Client: How does a binder grip a site on nitroreductase where helices expose small nonpolar side chains among charged ones? My starting point is a 68-residue minibinder.

Target: MDVYNAVASRRSVRAFTDRRVERSILLRVLTAASRAPSGGNLQPWHVYVLCGDRLSELKERIALRVASGDPGDALEVDAYPAKLESPYRERLADFGQRRYGALGINHDDQVARALVRTGNWECFGASTALFCYLDRDMPPPQWGDAGMYLQTVMLLLRSEGVDSCPQIAWAEYHRTVAQVISPPPQRILYCGMSIGYTDLASPHPKMPRAQLSETVTFLE

Starting binder: LPYLPFVLATFIRLRSHGQRPTYRRVGNNLIVYDSDGREAMVFSDDDTDPDELYERFMEMVEEWRRRR

The predicted pose of the binder on its target:
């Protein structure tokens, strides 16, 4: 698969089959993704891959916290600005409208909307999850480096016929993730990623992109 | 809804055991069904005591452990 086809076909999949991803595929992808650039070649990403019983343990711990009425953990890093303004506010609203609309879920159906959100903790049915950490003292450029690594992984997965969904939402339960993974204490969770095969029986709405002129300016 | 966290947790637990739960509203009740169509949990709109809800949820969890 050429790079343009990988980019065009990569989307955040939120319904997976239970088909397992072979270890050899994950090894090829994660090895090749190490060619991602980083400032000073620091390679600041620390990746943990969970499947099988370790992933099941994580899901069970989350379920118990949810049942206790636990709102999750205080975020270690803000996911969004305190006030989300235009054009980002409208883009987020449009995203939600497309996602819930494709599922046939009304805006006033509080239970159905909440159940959609809990899909994050089930990895949307995927058999494999990846969790990316950084050392806490890494400044924004190294967080960008980790983002480039994860995008490289997602594109390489497409070349193997595998799909993914990056998930910042795991930060809401970062203590529970840490209980299962036991990362060194200086590391902070950046995000998770569900990895698997798309469930074609589920709807997968297409997300629009802004006009190029909204995000790119040529200066001569 | 005071019982919403328990609806969510019930779905997570049942799905983790390979179930495909559903739910329906029947009058003032929200009923969660397991894959066999059995009532896994029943919540009333009058159920506002979180301790009672938690106890009922833990009873369901223990019942599912016995089945496995």
């Amino acid at each position: 698969m050429d790079v343009y086809n990988a980019v065009a076909s990569r989307r955040s999949v939120r319904a997976f089959t239970d088909r397992r991803v072979e270890r050899s595929i994950l090894l090829r992808v994660l090895t090749a993704a190490s060619r991602a650039p980083s400032g000073g070649n620091l390679q600041p990403w620390h990746v943990y891959v969970l499947c099988g019983d370790r992933l099941s343990e994580l899901k069970e711990r989350i379920a118990l916290r949810v049942a206790s009425g636990d709102p999750g953990d205080a975020l270690e890093v803000d996911a969004y600005p305190a006030k989300l303004e235009s054009p980002y506010r409208e883009r987020l609203a449009d995203f939600g409208q497309r996602r819930y609309g494709a599922l046939g879920i009304n805006h006033d159906d509080q239970v159905a909307r909440a159940l959609v959100r809990t899909g994050n903790w089930e990895c949307f049915g995927a058999s494999t999850a990846l969790f990316c950490y950084l050392d806490r003292d890494m400044p924004p450029p190294q967080w960008g480096d980790a983002g480039m690594y994860l995008q490289t992984v997602m594109l390489l997965l497409r070349s193997e016929g595998v799909d993914s969904c990056p998930q910042i939402a795991w930060a809401e339960y970062h203590r529970t993730v840490a209980q299962v993974i036991s990362p060194p204490p200086q590391r902070i969770l950046y995000c998770g990623m569900s990895i698997g095969y798309t469930d074609l029986a589920s709807p997968h709405p297409k997300m629009p992109r802004a006009q190029l002129s909204e995000t790119v300016t040529f200066l001569e | 809804l005071p019982y919403l966290p328990f609806v969510l947790a019930t779905f997570i637990r049942l799905r983790s055991h390979g179930q495909r739960p559903t739910y329906r509203r029947v009058g003032n009740n929200l009923i969660v069904y397991d894959s066999d169509g059995r009532e896994a949990m029943v919540f009333s709109d009058d159920d506002t005591d979180p301790d009672e809800l938690y106890e009922r949820f833990m009873e369901m969890v223990e019942e599912w452990r016995r089945r496995r």

Consultant: It has to cover nonpolar surface while accommodating the nearby charges. Here the binder's first helix lies against two target stretches, around A67 and L115, supported by its strands and second helix. All structures and binding effects here are computed from modelled interfaces, not measured.

Client: Does the L8F variant bind more tightly than the starting design?

Consultant: No, it is predicted to bind less tightly. L8, in the binder's first helix, rests against target A114, L115 and T118. Phenylalanine leaves no reliable pose, perhaps because its rigid ring fits poorly there.

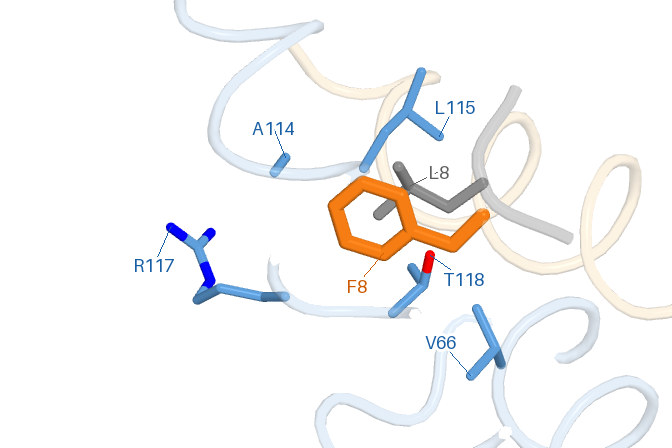
L8F, with the old side chain gray, the new one orange, and target V66, A114, L115, R117 and T118 blue. The close-ups each come from a single predicted structure, whose polar contacts are dashed; the text follows the consensus of the predictions, so the two can differ.

Client: Give me a call on V7T: keep, cut, or indifferent?

Consultant: Cut; predicted binding worsens. This first-helix valine only grazes target V111, so contacts hardly explain why placement becomes uncertain with the more polar threonine.

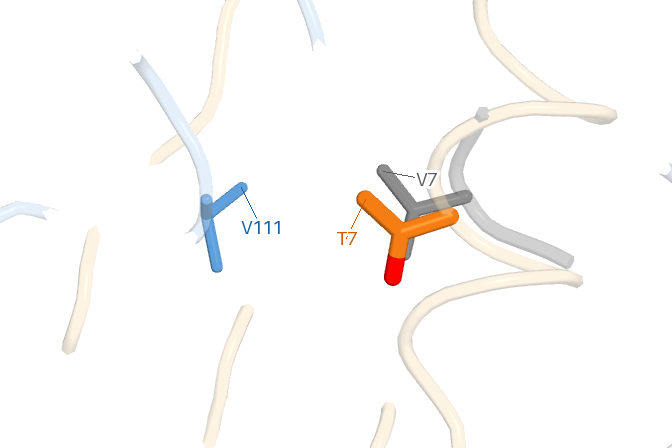
V7T beside target V111.

Client: Would F6H+Y23A compromise the binder's hold?

Consultant: Yes, the predicted loss is large. Binder F6, on the first helix, covers target A67, while Y23, on the first strand, covers target V111 and L115. Both replacements reduce nonpolar surface and no dependable pose remains, but their effects can't be separated.

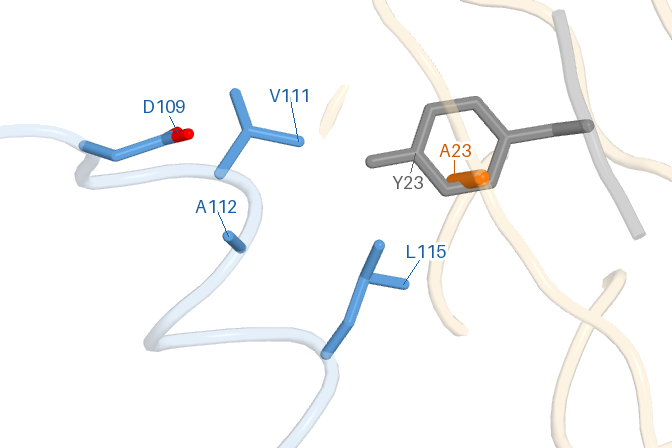
Y23A with target D109, V111, A112 and L115.

Client: Is L1I+L4N favourable or unfavourable for binding?

Consultant: Strongly unfavourable, as modelled. The binder's terminal L1 just brushes target Q110 and V111, whereas helical L4 sits against both and A114. The variant has no clear placement. Those contacts make the polar asparagine the likelier cause, though this step doesn't isolate it.

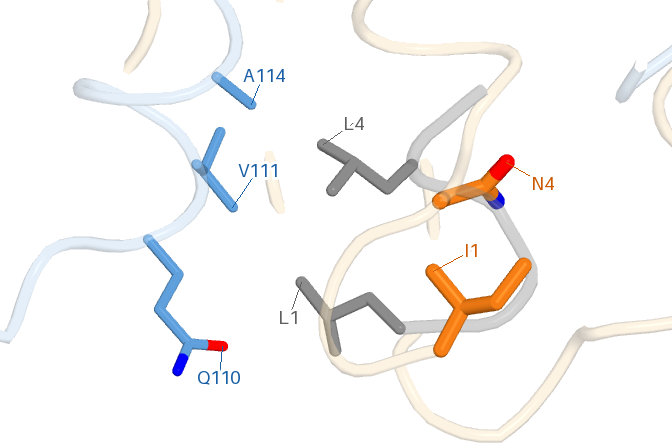
L1I+L4N with target Q110, V111 and A114.

Client: Is binding impaired by L4R alone?

Consultant: Yes, it is predicted to be impaired. Leucine's packing against target Q110, V111 and A114 gives way to an uncertain pose. A long, charged side chain probably suits this largely nonpolar patch poorly.

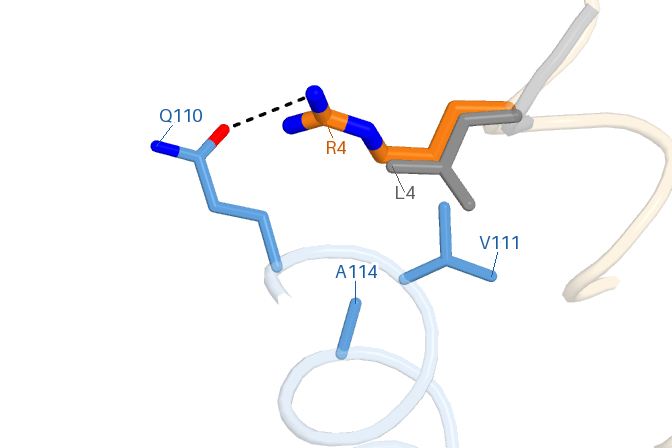
L4R with target Q110, V111 and A114.

Client: Could R15K boost affinity?

Consultant: No, predicted affinity stays about level. Binder R15, in the first helix, forms a salt bridge with target E122; lysine finds no lasting partner. The binder shifts, with L1 replacing L4 against target Q110, F6 moving from target A67 to G69, R13 reaching target A67 and A9 leaving target V66. These exchanges may cancel out. The starting design remains the running best.

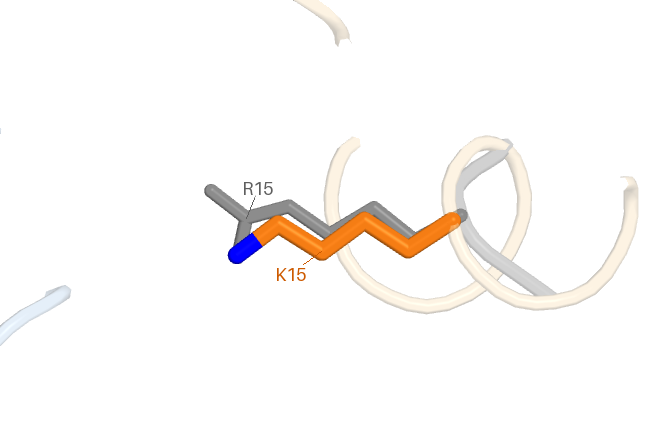
R15K, with the old binder laid onto the new pose and no target residue near enough to draw.

Client: Does the I12G variant bind more tightly than the running best?

Consultant: No, less tightly, by prediction. Binder I12 spans target A63 and T118, and with glycine no trustworthy pose emerges. Removing the side chain probably leaves a gap and may loosen the first helix.

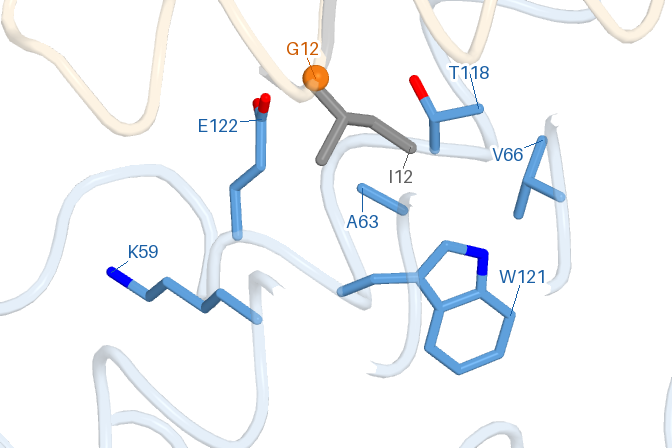
I12G laid onto the earlier pose, with target K59, A63, V66, T118, W121 and E122.

Client: What's your call on R13F: keep, cut, or indifferent?

Consultant: Keep; predicted binding improves greatly, making this the running best. The first-helix arginine only skims target E60 and A63, while phenylalanine lies against E60, plausibly along its carbon stem. Binder I12 also gains target K59 and I62, and binder S16 gains a backbone hydrogen bond to target S56, suggesting that this end of the helix seats better.

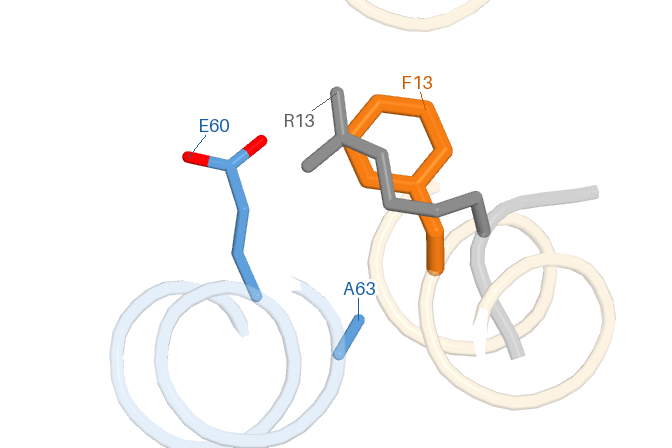
R13F with target E60 and A63.

Client: Would L4Y compromise that design's hold?

Consultant: Yes, severely, in the prediction. Tyrosine retains target Q110 and V111 but loses A114, and distant binder S16 stops packing against target S56. The larger ring may nudge the helix out of position.

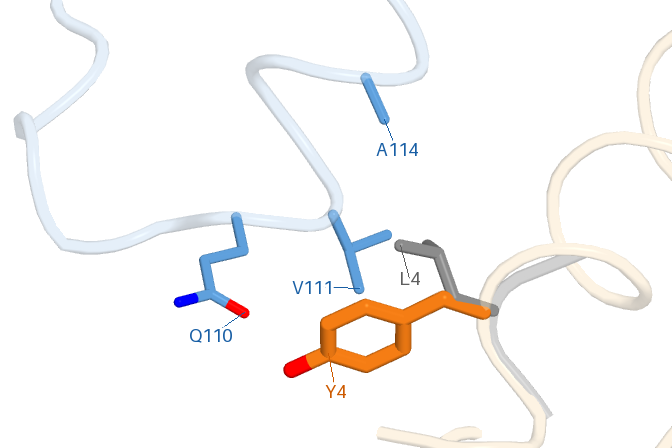
L4Y with target Q110, V111 and A114.

Client: State whether Y54E is favourable or unfavourable.

Consultant: Unfavourable for computed binding. Y54, on the binder's second helix, covers target A67 and S68. Glutamate makes no stable contact, and binder S16 loses target E60. That small, uncharged patch seems to offer a carboxylate little in exchange for leaving water.

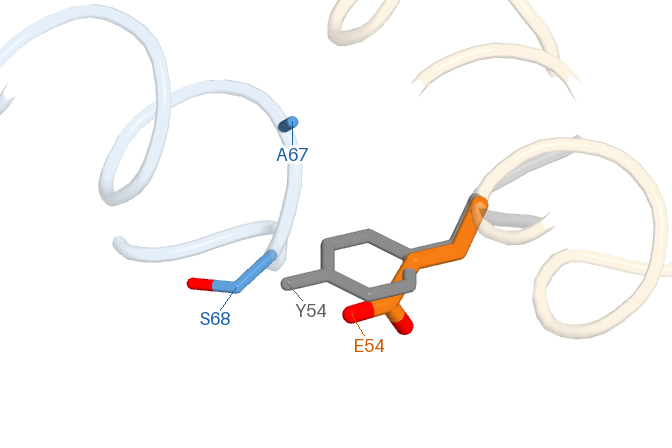
Y54E with target A67 and S68.

Client: Is binding impaired by L8I+Y54N?

Consultant: Yes, predicted binding falls sharply. Isoleucine keeps target A114 and T118 but trades L115 for V66, while asparagine loses target S68 and scarcely reaches A67. Binder L4, I12 and S16 lose target Q110, T118 and E60, respectively. Altered branching and the missing ring could both contribute.

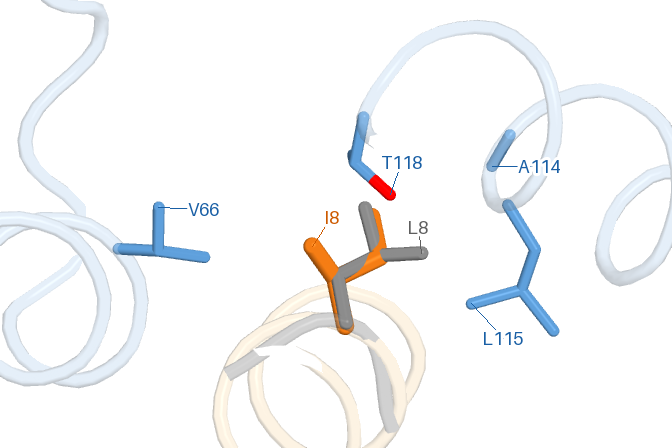
L8I with target V66, A114, L115 and T118.

Client: Could R25Q strengthen binding?

Consultant: No, it is expected to stay level. R25, on the binder's first strand, has only marginal contact with target V111, and glutamine has no consistent partner, so little seems at stake. The replacement isn't carried forward.

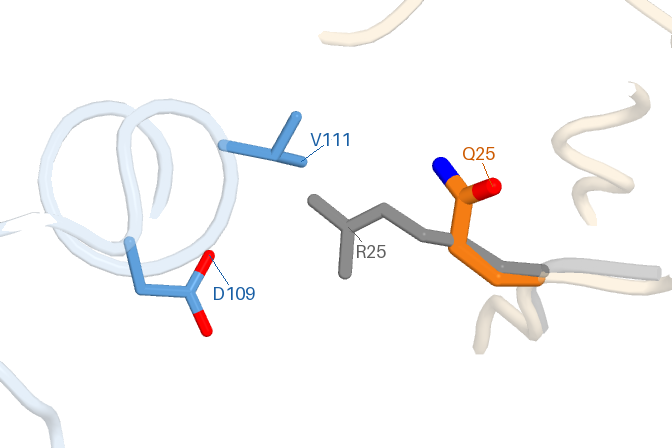
R25Q with target D109 and V111.

Client: Does the I12Q+R15H variant bind more tightly than the running best?

Consultant: No, about as tightly in the prediction, so neither replacement stays. Glutamine gives up isoleucine's packing against target K59, T118 and E122, but touches I62, A63 and W121 and hydrogen-bonds to the backbones of K59 and W121. Histidine keeps arginine's contact with target E122 and adds a hydrogen bond. Binder R20 bonds to the target's G125 backbone, while binder S16 loses packing against target S56. New polar contacts may offset the lost packing.

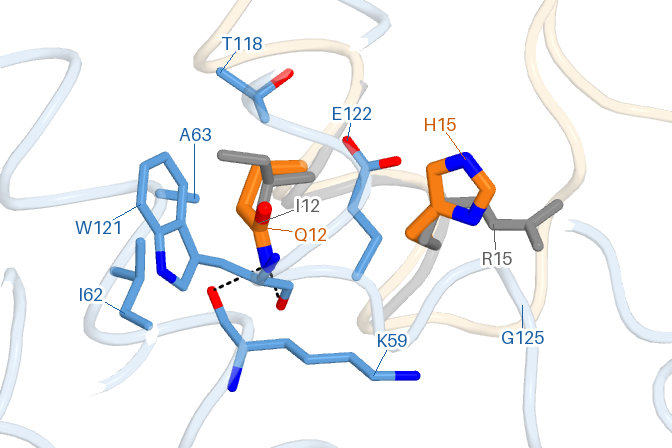
I12Q+R15H with target K59, I62, A63, T118, W121, E122 and G125.

Client: Keep, cut, or indifferent on A9D?

Consultant: Cut; modelled binding is far worse. A9, on the binder's first helix, nestles against target A63, V66 and A67. Aspartate yields no convincing pose, probably because it forces charge and extra bulk into a close nonpolar contact.

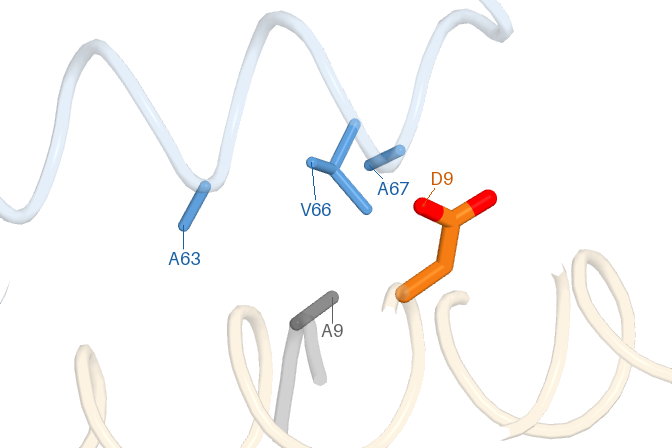
A9D with target A63, V66 and A67.

Client: Would I12Q+F57W weaken the hold?

Consultant: Yes, it is predicted to weaken greatly. On the binder's second helix, tryptophan extends phenylalanine's contact with target A67 to A63 and L64. Glutamine keeps target A63 and E122 and bonds to the W121 backbone, but loses K59, I62 and T118. Binder S16 loses packing against target S56 and E60, and binder R20 its bond to the target's F16 backbone. The bigger ring may prop the interface open, but it isn't tested alone.

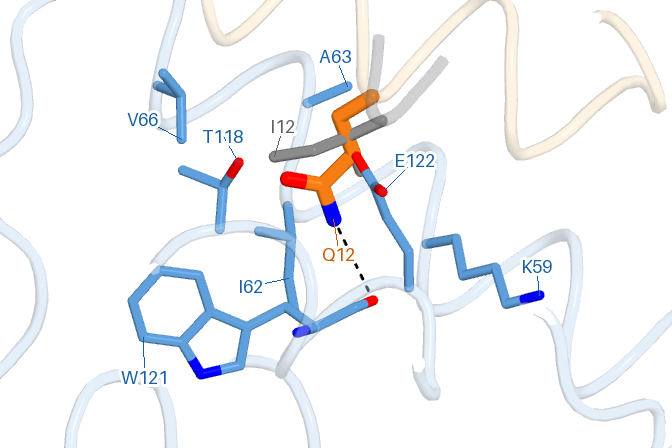
I12Q with target K59, I62, A63, V66, T118, W121 and E122.

Client: Is P5R favourable or unfavourable?

Consultant: Favourable for predicted binding, so it joins R13F in the running best. Proline, early in the first helix, hardly meets target V66. Arginine lies against target V66 and G69 and hydrogen-bonds to the A67 backbone. Its reach and hydrogen-bond donors plausibly suit the end of that target helix, where carbonyls tend to be exposed.

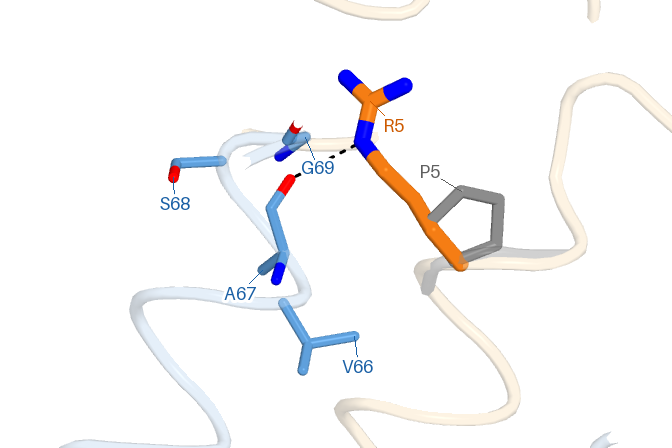
P5R with target V66, A67, S68 and G69.

Client: Is binding impaired by R15F+E39P?

Consultant: Not at all; predicted binding is enhanced, and both are kept. Phenylalanine forfeits the salt bridge to target E122 but still rests against it and reaches G125. Binder R20 trades a salt bridge with target D199 for contact with T17 and a hydrogen bond to the G125 backbone. Binder loop position 39 has no persistent target contact before or after. That points toward R15F, although proline could help by stiffening the loop.

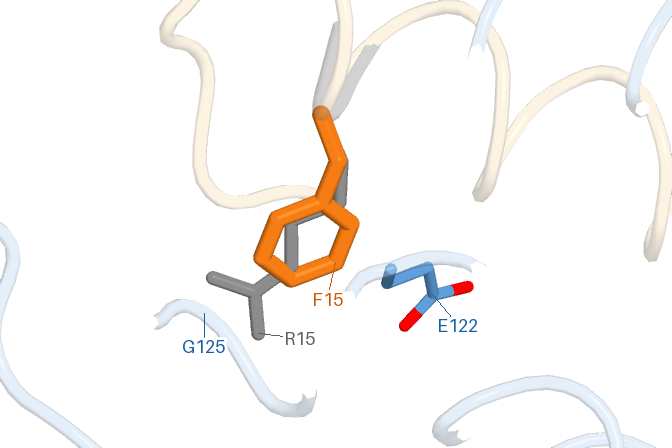
R15F with target E122 and G125.

Client: Which design is best overall?

Consultant: The one carrying P5R+R13F+R15F+E39P. It is predicted to bind far better than the start, with a confidently modelled interface.

Final binder: LPYLRFVLATFIFLFSHGQRPTYRRVGNNLIVYDSDGRPAMVFSDDDTDPDELYERFMEMVEEWRRRR

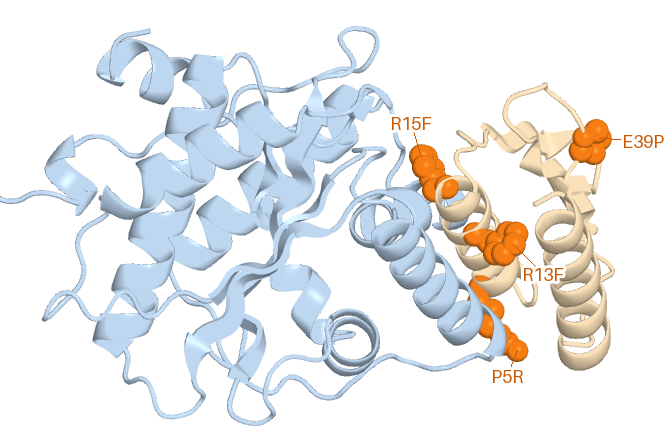
The final complex, with the target pale blue, the binder pale orange and side chains that differ from the start as orange spheres.

Client: So what does this target want from a binder?

Consultant: The predictions favour a closely fitted nonpolar core: binder leucines 4 and 8 against the target helix around A114, a small alanine at 9 against target V66 and A67, and tyrosine at 54 over target A67 and S68. Binder aromatics F6, Y23 and F57 also line the interface, though they are only changed in paired replacements. Position 12 seems to need reach, with isoleucine serving and glutamine tolerated alongside R15H.

Around that core, they favour arginine at binder position 5 to reach the target backbone, phenylalanine at 13 and, together with E39P, phenylalanine at 15. Both rings meet target glutamates, so an acidic neighbour need not call for a basic partner. They argue against charge at binder positions 4, 9 and 54, aromatic bulk at 4 and 8, and removing the side chain at 12.